Q: What is the target, and what is its site like?

A: It is a DUF3284 domain-containing protein from Bacillota. The site combines a helical stretch, bearing hydrophobic and positively charged side chains, with neighboring strands and loops. All structures and outcomes here are computed predictions, not assay results.

Q: The target sequence is: MLLEDGKMVEVSETLNVSASDFFDAIIESVVYDACQATGKNIRKSHLKKGFSYSKKIKNSFGKKENSRVVIQEFEAPSIYKVKFEGSTGYDIMTYKIESLEDEKITVRYSEDFISEFTVEGKSSKMMEKLNNKRAQRRAKKLLKNIEAYIQNKQNTEDIQEEVEQ

The starting minibinder is: MSIEELYEELYYFFSRPLKGIEVSLEEVEDEDGLSLSLTITIEADDEDDKEYVEELRNFILEDGFKAEMEEYEGEKIRYIIRIRK

Structure prediction before any mutation:
């Protein structure tokens, strides 16, 4: 079976954080997500290539469906690749992180969607361009938000952890 | 192109769970019988999303549909495009 090529998002951003801090922020999100989805005590040390869990995601019709999350590449602090298996296809998200200097990295982020279904009508190239343009803006924001989280976490973590303890 | 075919196209290109776009197709009843109402809801991340929604609406209009755009404020701004043939 030939899967129909999905839409592709690829962005590259230079961020003023370390590769280790950026990778750790991704992994914190993954651990949180896996714990919420499974109700289990999943820790960072459990994450590796081949690690998987199931979660419910909301589809476009407002229904929650089971999705399987599978880590395809896990090489701290430079590569994280994950597949989300859904009912309509697969989402593959990739982070490639390269250090330029101390506290300066380039992150290449991509999303690939591969449909398991074919629509009889042909998609419009204009709609693909519109969707890719928006998706690229959202991806750039994602990377910048992670950068901001890391930078603010250092200040907030010092205060918040002392209060919460 | 039928409204159902537009719905299927939008579904595969916009309606992944992680994109902040919802597409719904509903049967609605009026005095003339059943008709289809297609709605696209977009959660805005920033002001550039208004331009995106306007461009999307214009594309739909060029395909020969009627499309109205509404804006709702809340924790995040939401844009709604209501489409009919």
């Amino acid at each position: 079976m030939l899967l129909e090529d999905g839409k592709m998002v690829e962005v590259s951003e230079t961020l003023n954080v370390s590769a280790s801090d950026f990778f750790d922020a991704i992994i914190e999100s993954v651990v949180y997500d896996a714990c919420q989805a499974t109700g289990k005590n999943i820790r960072k040390s459990h994450l590796k290539k081949g690690f998987s869990y199931s979660k419910k995601i909301k589809n476009s019709f407002g229904k929650k469906e089971n999705s399987r999350v599978v880590i395809q590449e896990f090489e701290a602090p430079s590569i994280y690749k994950v597949k989300f298996e859904g009912s309509t296809g697969y989402d593959i998200m990739t982070y490639k992180i390269e250090s330029l200097e101390d506290e300066k990295i380039t992150v290449r982020y991509s999303e690939d969607f591969i449909s398991e279904f074919t629509v009889e009508g042909k998609s419009s190239k204009m709609m693909e361009k519109l969707n890719n343009k928006r998706a690229q803006r959202r991806a750039k924001k994602l990377l910048k938000n992670i950068e901001a989280y890391i930078q603010n976490k250092q200040n907030t973590e010092d205060i918040q952890e002392e209060v919460e303890q | 192109m039928s409204i159902e075919e537009l719905y299927e196209e939008l579904y595969y290109f916009f309606s992944r769970p992680l994109k902040g776009i919802e597409v719904s197709l509903e049967e609605v009843e009026d005095e003339d019988g059943l008709s289809l109402s297609l709605t696209i809801t977009i959660e805005a991340d920033d002001e550039d999303d208004k331009e995106y929604v306007e461009e999307l609406r214009n594309f739909i209009l060029e395909d020969g549909f009627k499309a109205e755009m509404e804006e709702y404020e809340g924790e995040k701004i939401r844009y709604i495009i209501r489409i009919r043939k």

Is predicted binding gained or reduced with the binder edits Asp48Tyr and Leu56Asp?

A: Greatly reduced. In the binder's second helix, Asp48 originally rests against target Arg137, and Leu56 against target Leu130. The variant cannot be placed reliably. A charge beside that hydrophobic leucine is plausibly costly, but either edit could be responsible. The starting design remains the current lead.

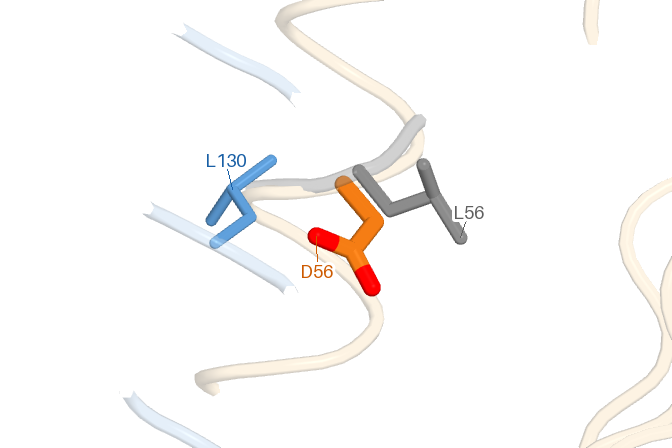
Leu56Asp is overlaid on the earlier pose near target Leu130, with the old side chain gray, the new orange and the target blue. The close-ups each come from a single predicted structure, whose polar contacts are dashed; the description keeps to bonds found in a majority of the models.

Q: Would you expect Asp63Gln to help this binder engage the target?

A: No, predicted engagement is about the same. Neither side chain holds a steady target contact from this spot in the second helix, which may be why removing the charge matters little. The edit is not kept.

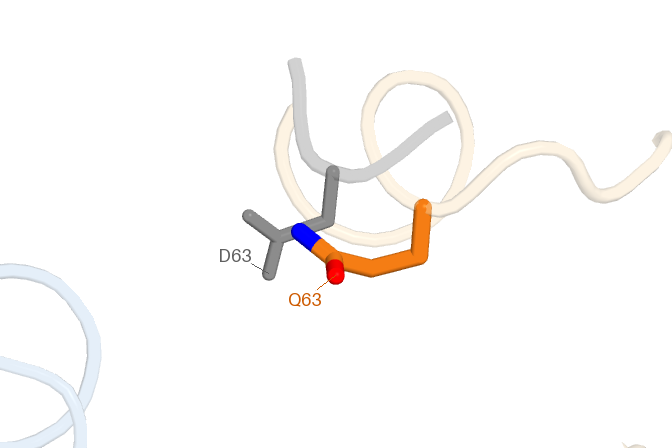
Asp63Gln is shown with no target residue close enough to draw.

Q: Do Glu9Asp and Asp48Thr reduce the binder's predicted affinity?

A: Yes, sharply, so both are dropped. Glu9, in the binder's first helix, only grazes target Lys122, Ser123, Ser124 and Met127. No dependable bound arrangement emerges for the variant. Binder Asp48 is again replaced in a large loss, though never on its own.

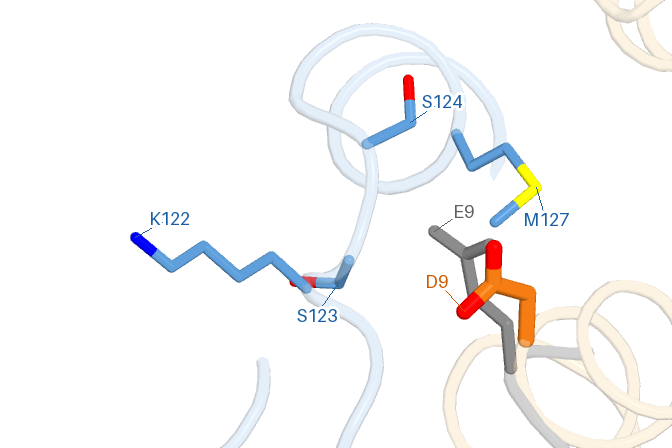
Glu9Asp is overlaid on the earlier pose beside target Lys122, Ser123, Ser124 and Met127.

Q: Quick sanity check on Lys19Glu: gain, loss, or wash?

A: A predicted gain. The binder's loop lysine hardly reaches target Arg134, Ala135 and Arg138. Glutamate forms a salt bridge with Arg138 and a backbone hydrogen bond to Arg134, so reversing the charge appears to suit this positive patch. This becomes the current lead.

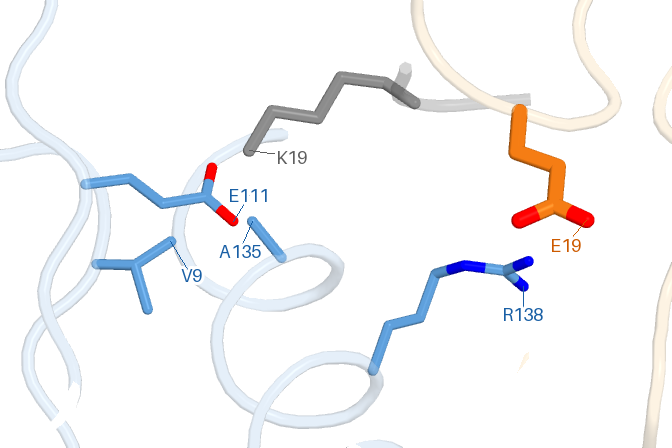
Lys19Glu is shown with target Val9, Glu111, Ala135 and Arg138.

Q: Is modelled binding gained or reduced with Glu9Leu?

A: Gained. Where glutamate only brushes target Ser123, leucine nestles against target Val119, Ser123 and Ser124. A nonpolar side chain probably fits this surface better, even though binder Asp49 loses its salt bridges to target Arg134 and Arg137. The edit carries forward.

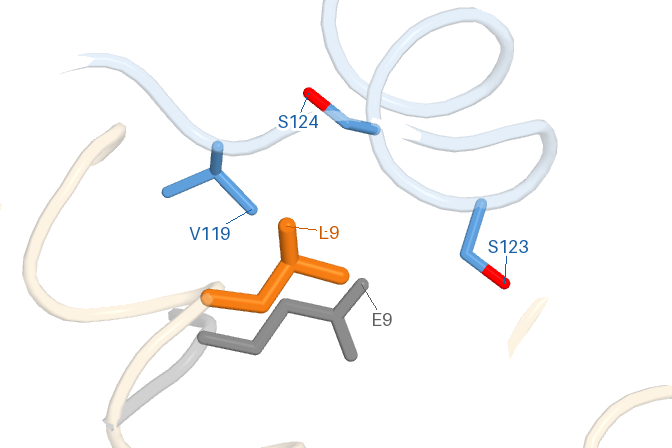
Glu9Leu is shown with target Val119, Ser123 and Ser124.

Q: Would you expect Tyr11Leu with Asp63Tyr to help?

A: No, they should hinder engagement. Binder position 11 still touches target Phe61, and Tyr63 keeps the hydrogen bond to target Ser123 while adding packing there. However, binder Leu9 loses target Ser123 and Ser124. Crowding by the new tyrosine or loss of the ring at 11 could be the cost. Neither edit stays.

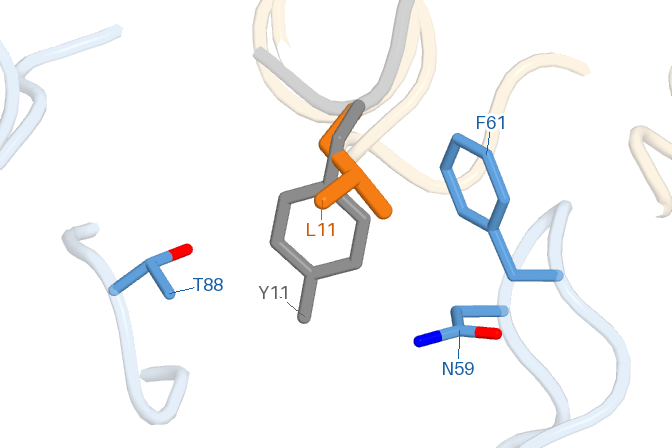
Tyr11Leu is shown with target Asn59, Phe61 and Thr88.

Q: Do Tyr11Glu and Pro17Arg reduce predicted affinity?

A: Yes, they reduce it. Binder Glu11 still meets target Phe61, but a carboxylate is probably a poorer partner for that ring. In the binder's loop, Pro17 lies against target Ile57 and Asn59, whereas arginine reaches target Met8 and Phe113. The effects cannot be separated, and the current lead stands.

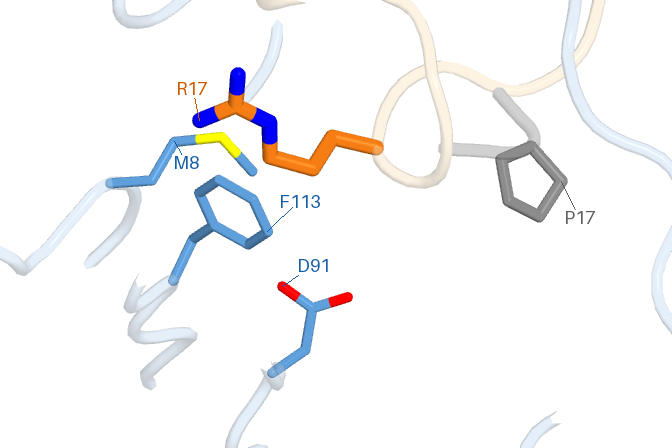
Pro17Arg is shown near target Met8, Asp91 and Phe113, with the old binder overlaid on the new pose.

Q: Asp45Gln with Glu55Thr: gain, loss, or wash?

A: A predicted wash. Binder position 45 trades salt bridges with target Arg138 and Lys141 for packing and a backbone hydrogen bond. Position 55 keeps target Leu130 but loses its bridge to target Lys133. New bridges from binder Asp46, Asp48 and Asp49 may compensate. The pair is not adopted.

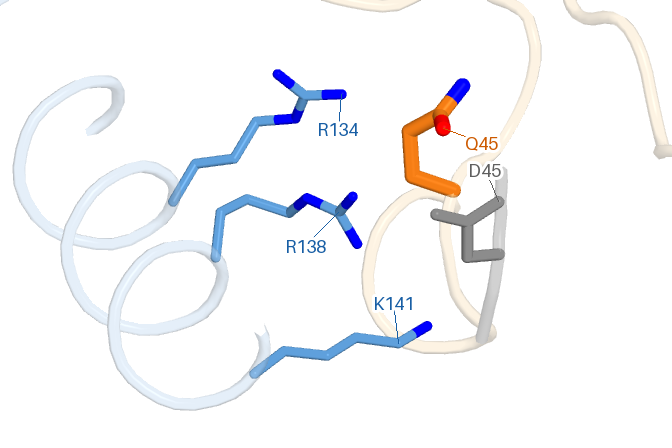
Asp45Gln is shown with target Arg134, Arg138 and Lys141.

Q: Is computed binding gained or reduced with Tyr12Gln and Ile21Leu?

A: Neither; it's essentially unchanged. Binder Gln12 keeps target Phe117 but gives up target Ser115 and Val119. Binder Leu21, like isoleucine, leans on target Arg134 and makes a backbone hydrogen bond to target Ser60. The ring at 12 seems dispensable in this pairing, but the current lead stays.

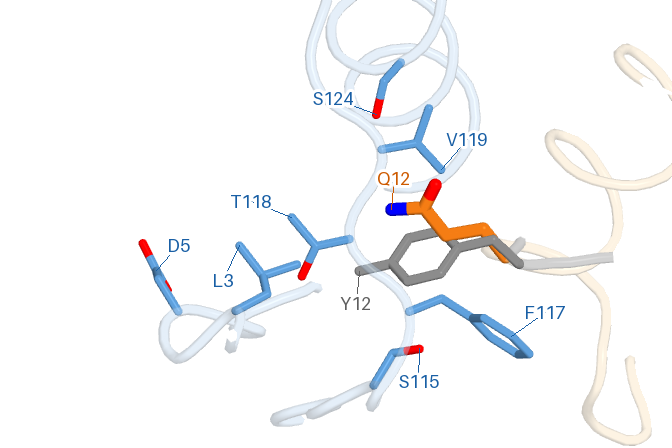
Tyr12Gln is shown with target residues including Ser115, Phe117 and Val119.

Q: Would you expect Phe13Asp to help the binder engage?

A: No, it should hinder engagement severely. From the binder's first helix, Phe13 presses against target Ser124, Met127 and Glu128. With aspartate, no trustworthy placement is found. It likely sacrifices hydrophobic packing while bringing a negative charge near Glu128. Phenylalanine stays.

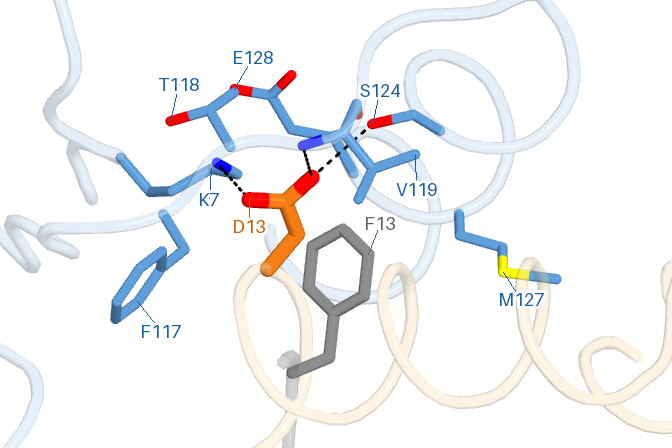
Phe13Asp is shown with target residues including Ser124, Met127 and Glu128.

Q: Do Leu18Asn and Val23Ala reduce predicted affinity?

A: No, they raise it. Binder Leu18 makes a backbone hydrogen bond to target Ser60, while the polar asparagine bonds to target Arg134. On the binder's first strand, Ala23 preserves valine's backbone pairing with target Ser60 and contact with target Phe61. The new bond may help, but neither edit is isolated. Both join the current lead.

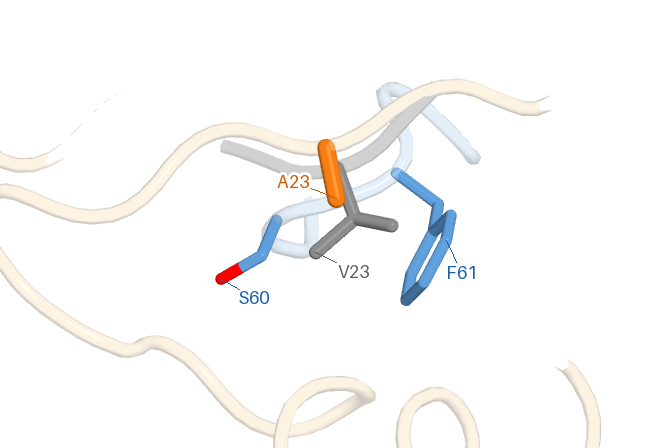
Val23Ala is shown with target Ser60 and Phe61.

Q: Quick check on Glu19Met with Asp48Arg: gain, loss, or wash?

A: A predicted loss. Binder Met19 lies against target Asn131, Arg134 and Ala135 but forfeits the salt bridge to target Arg138. Binder Arg48 still touches target Arg137, without aspartate's backbone hydrogen bond, and the binder shifts. Removing acids and adding a positive charge probably suits these arginines poorly. Both edits are discarded.

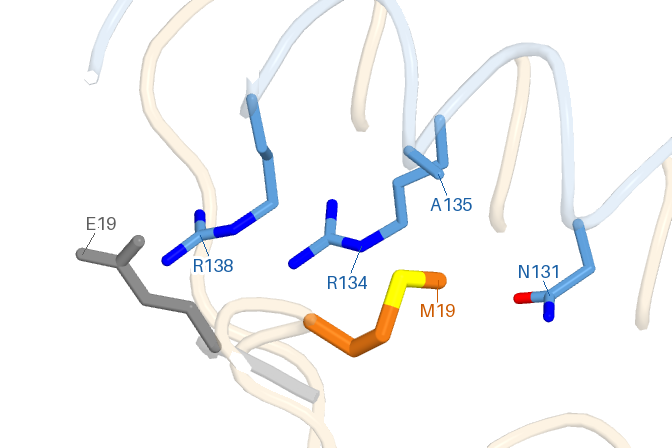
Glu19Met is shown near target Asn131, Arg134, Ala135 and Arg138, with the old binder overlaid on the new pose.

Q: Is predicted binding gained or reduced with Glu51Leu and Asp63Gln?

A: Gained. Binder position 51 loses its salt bridge to target Lys133, and leucine only skims target Arg137. Position 63 hydrogen-bonds to target Ser123 before and after. These contacts don't explain the gain, though elsewhere binder Arg16 acquires a bridge to target Glu128. Asp63Gln alone is neutral in an earlier design, which doesn't settle its role here. Both edits are kept.

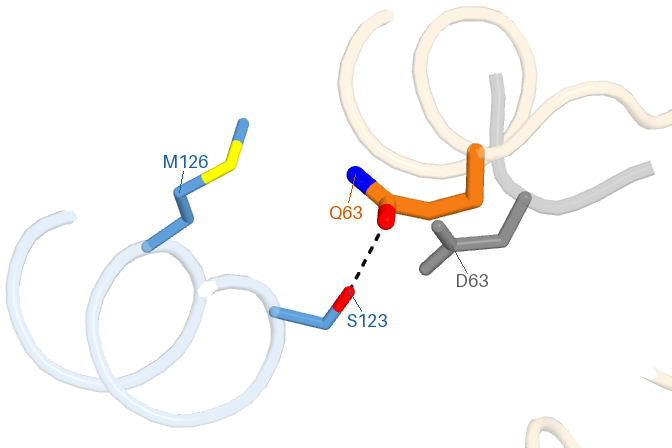
Asp63Gln is shown with target Ser123 and Met126.

Q: Would you expect Ser15Asn with Asp49Trp to help?

A: No, they should greatly hinder engagement. Binder Asn15 still hydrogen-bonds to target Asn59 and adds contact with target Phe61. Binder Trp49 replaces a salt bridge to target Arg134 with packing. Binder Asn18 and Glu19 also lose their bonds to that arginine, and Glu19 its bridge to target Arg138. Disrupting this polar network is a plausible cause, and the pair is dropped.

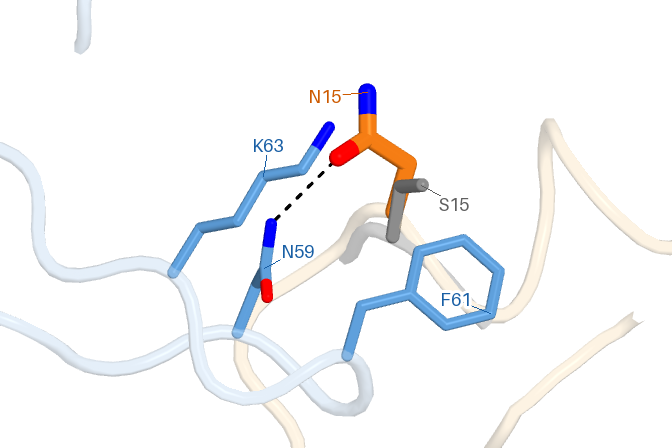
Ser15Asn is shown with target Asn59, Phe61 and Lys63.

Q: Do Phe14His and Phe59Met reduce modelled affinity?

A: Yes, by a lot. Binder His14 retains a backbone hydrogen bond to target Ser60 but loses phenylalanine's packing against Ser60 and Phe61. Binder Met59 keeps target Met126 and Met127 but loses target Ser123. Either phenyl ring may supply important packing, so the blame is unresolved. The current lead stands.

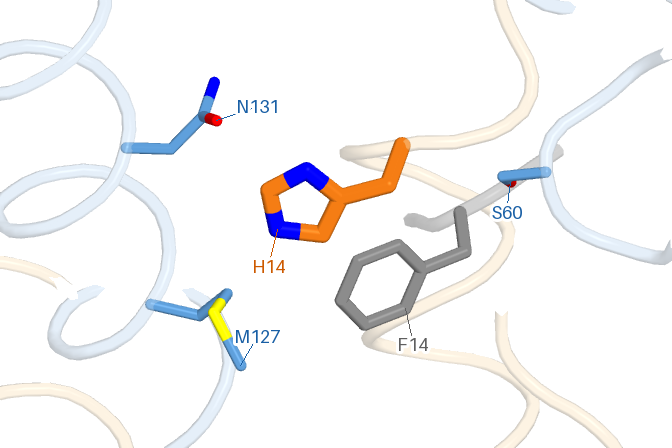
Phe14His is shown near target Ser60, Met127 and Asn131, with the old binder overlaid on the new pose.

Q: Which design comes out best overall?

A: The one carrying Glu9Leu, Leu18Asn, Lys19Glu, Val23Ala, Glu51Leu and Asp63Gln. It is predicted to bind far better than the start, with a confidently modelled interface.

Its sequence is: MSIEELYELLYYFFSRPNEGIEASLEEVEDEDGLSLSLTITIEADDEDDKLYVEELRNFILEQGFKAEMEEYEGEKIRYIIRIRK

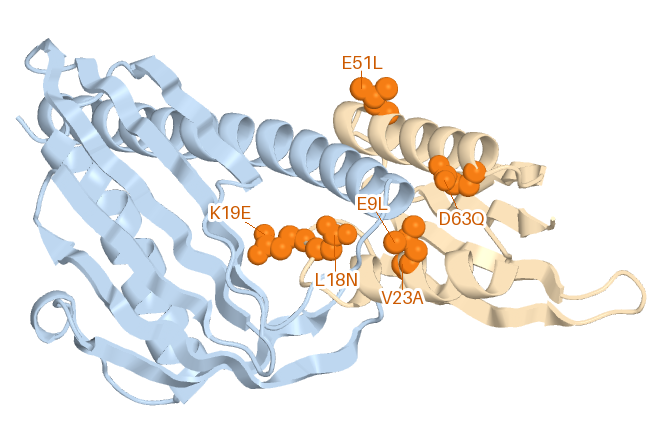
The final complex shows the target in pale blue and the binder in pale orange, with side chains that differ from the start as orange spheres.

Q: What does this target want from a binder?

A: The predictions favor a hydrophobic first helix, with binder Leu9 against target Val119 and binder Phe13 against target Met127. They also favor an acid at binder position 19, facing target Arg138. Single edits support each of these.

Paired edits suggest, less firmly, keeping binder Tyr11 and Phe14 on target Phe61, and binder Leu56 and Phe59 on the target's Met126, Met127 and Leu130 patch. They also favor polar Asn18 and acidic Asp48 and Asp49 on the binder, facing the target's basic stretch from Arg134 to Lys141. Alanine suffices at binder position 23, whose backbone pairs with target Ser60. The predictions disfavor charges at the hydrophobic contacts, and bulky or positive replacements for the binder's acids at 19, 48 and 49.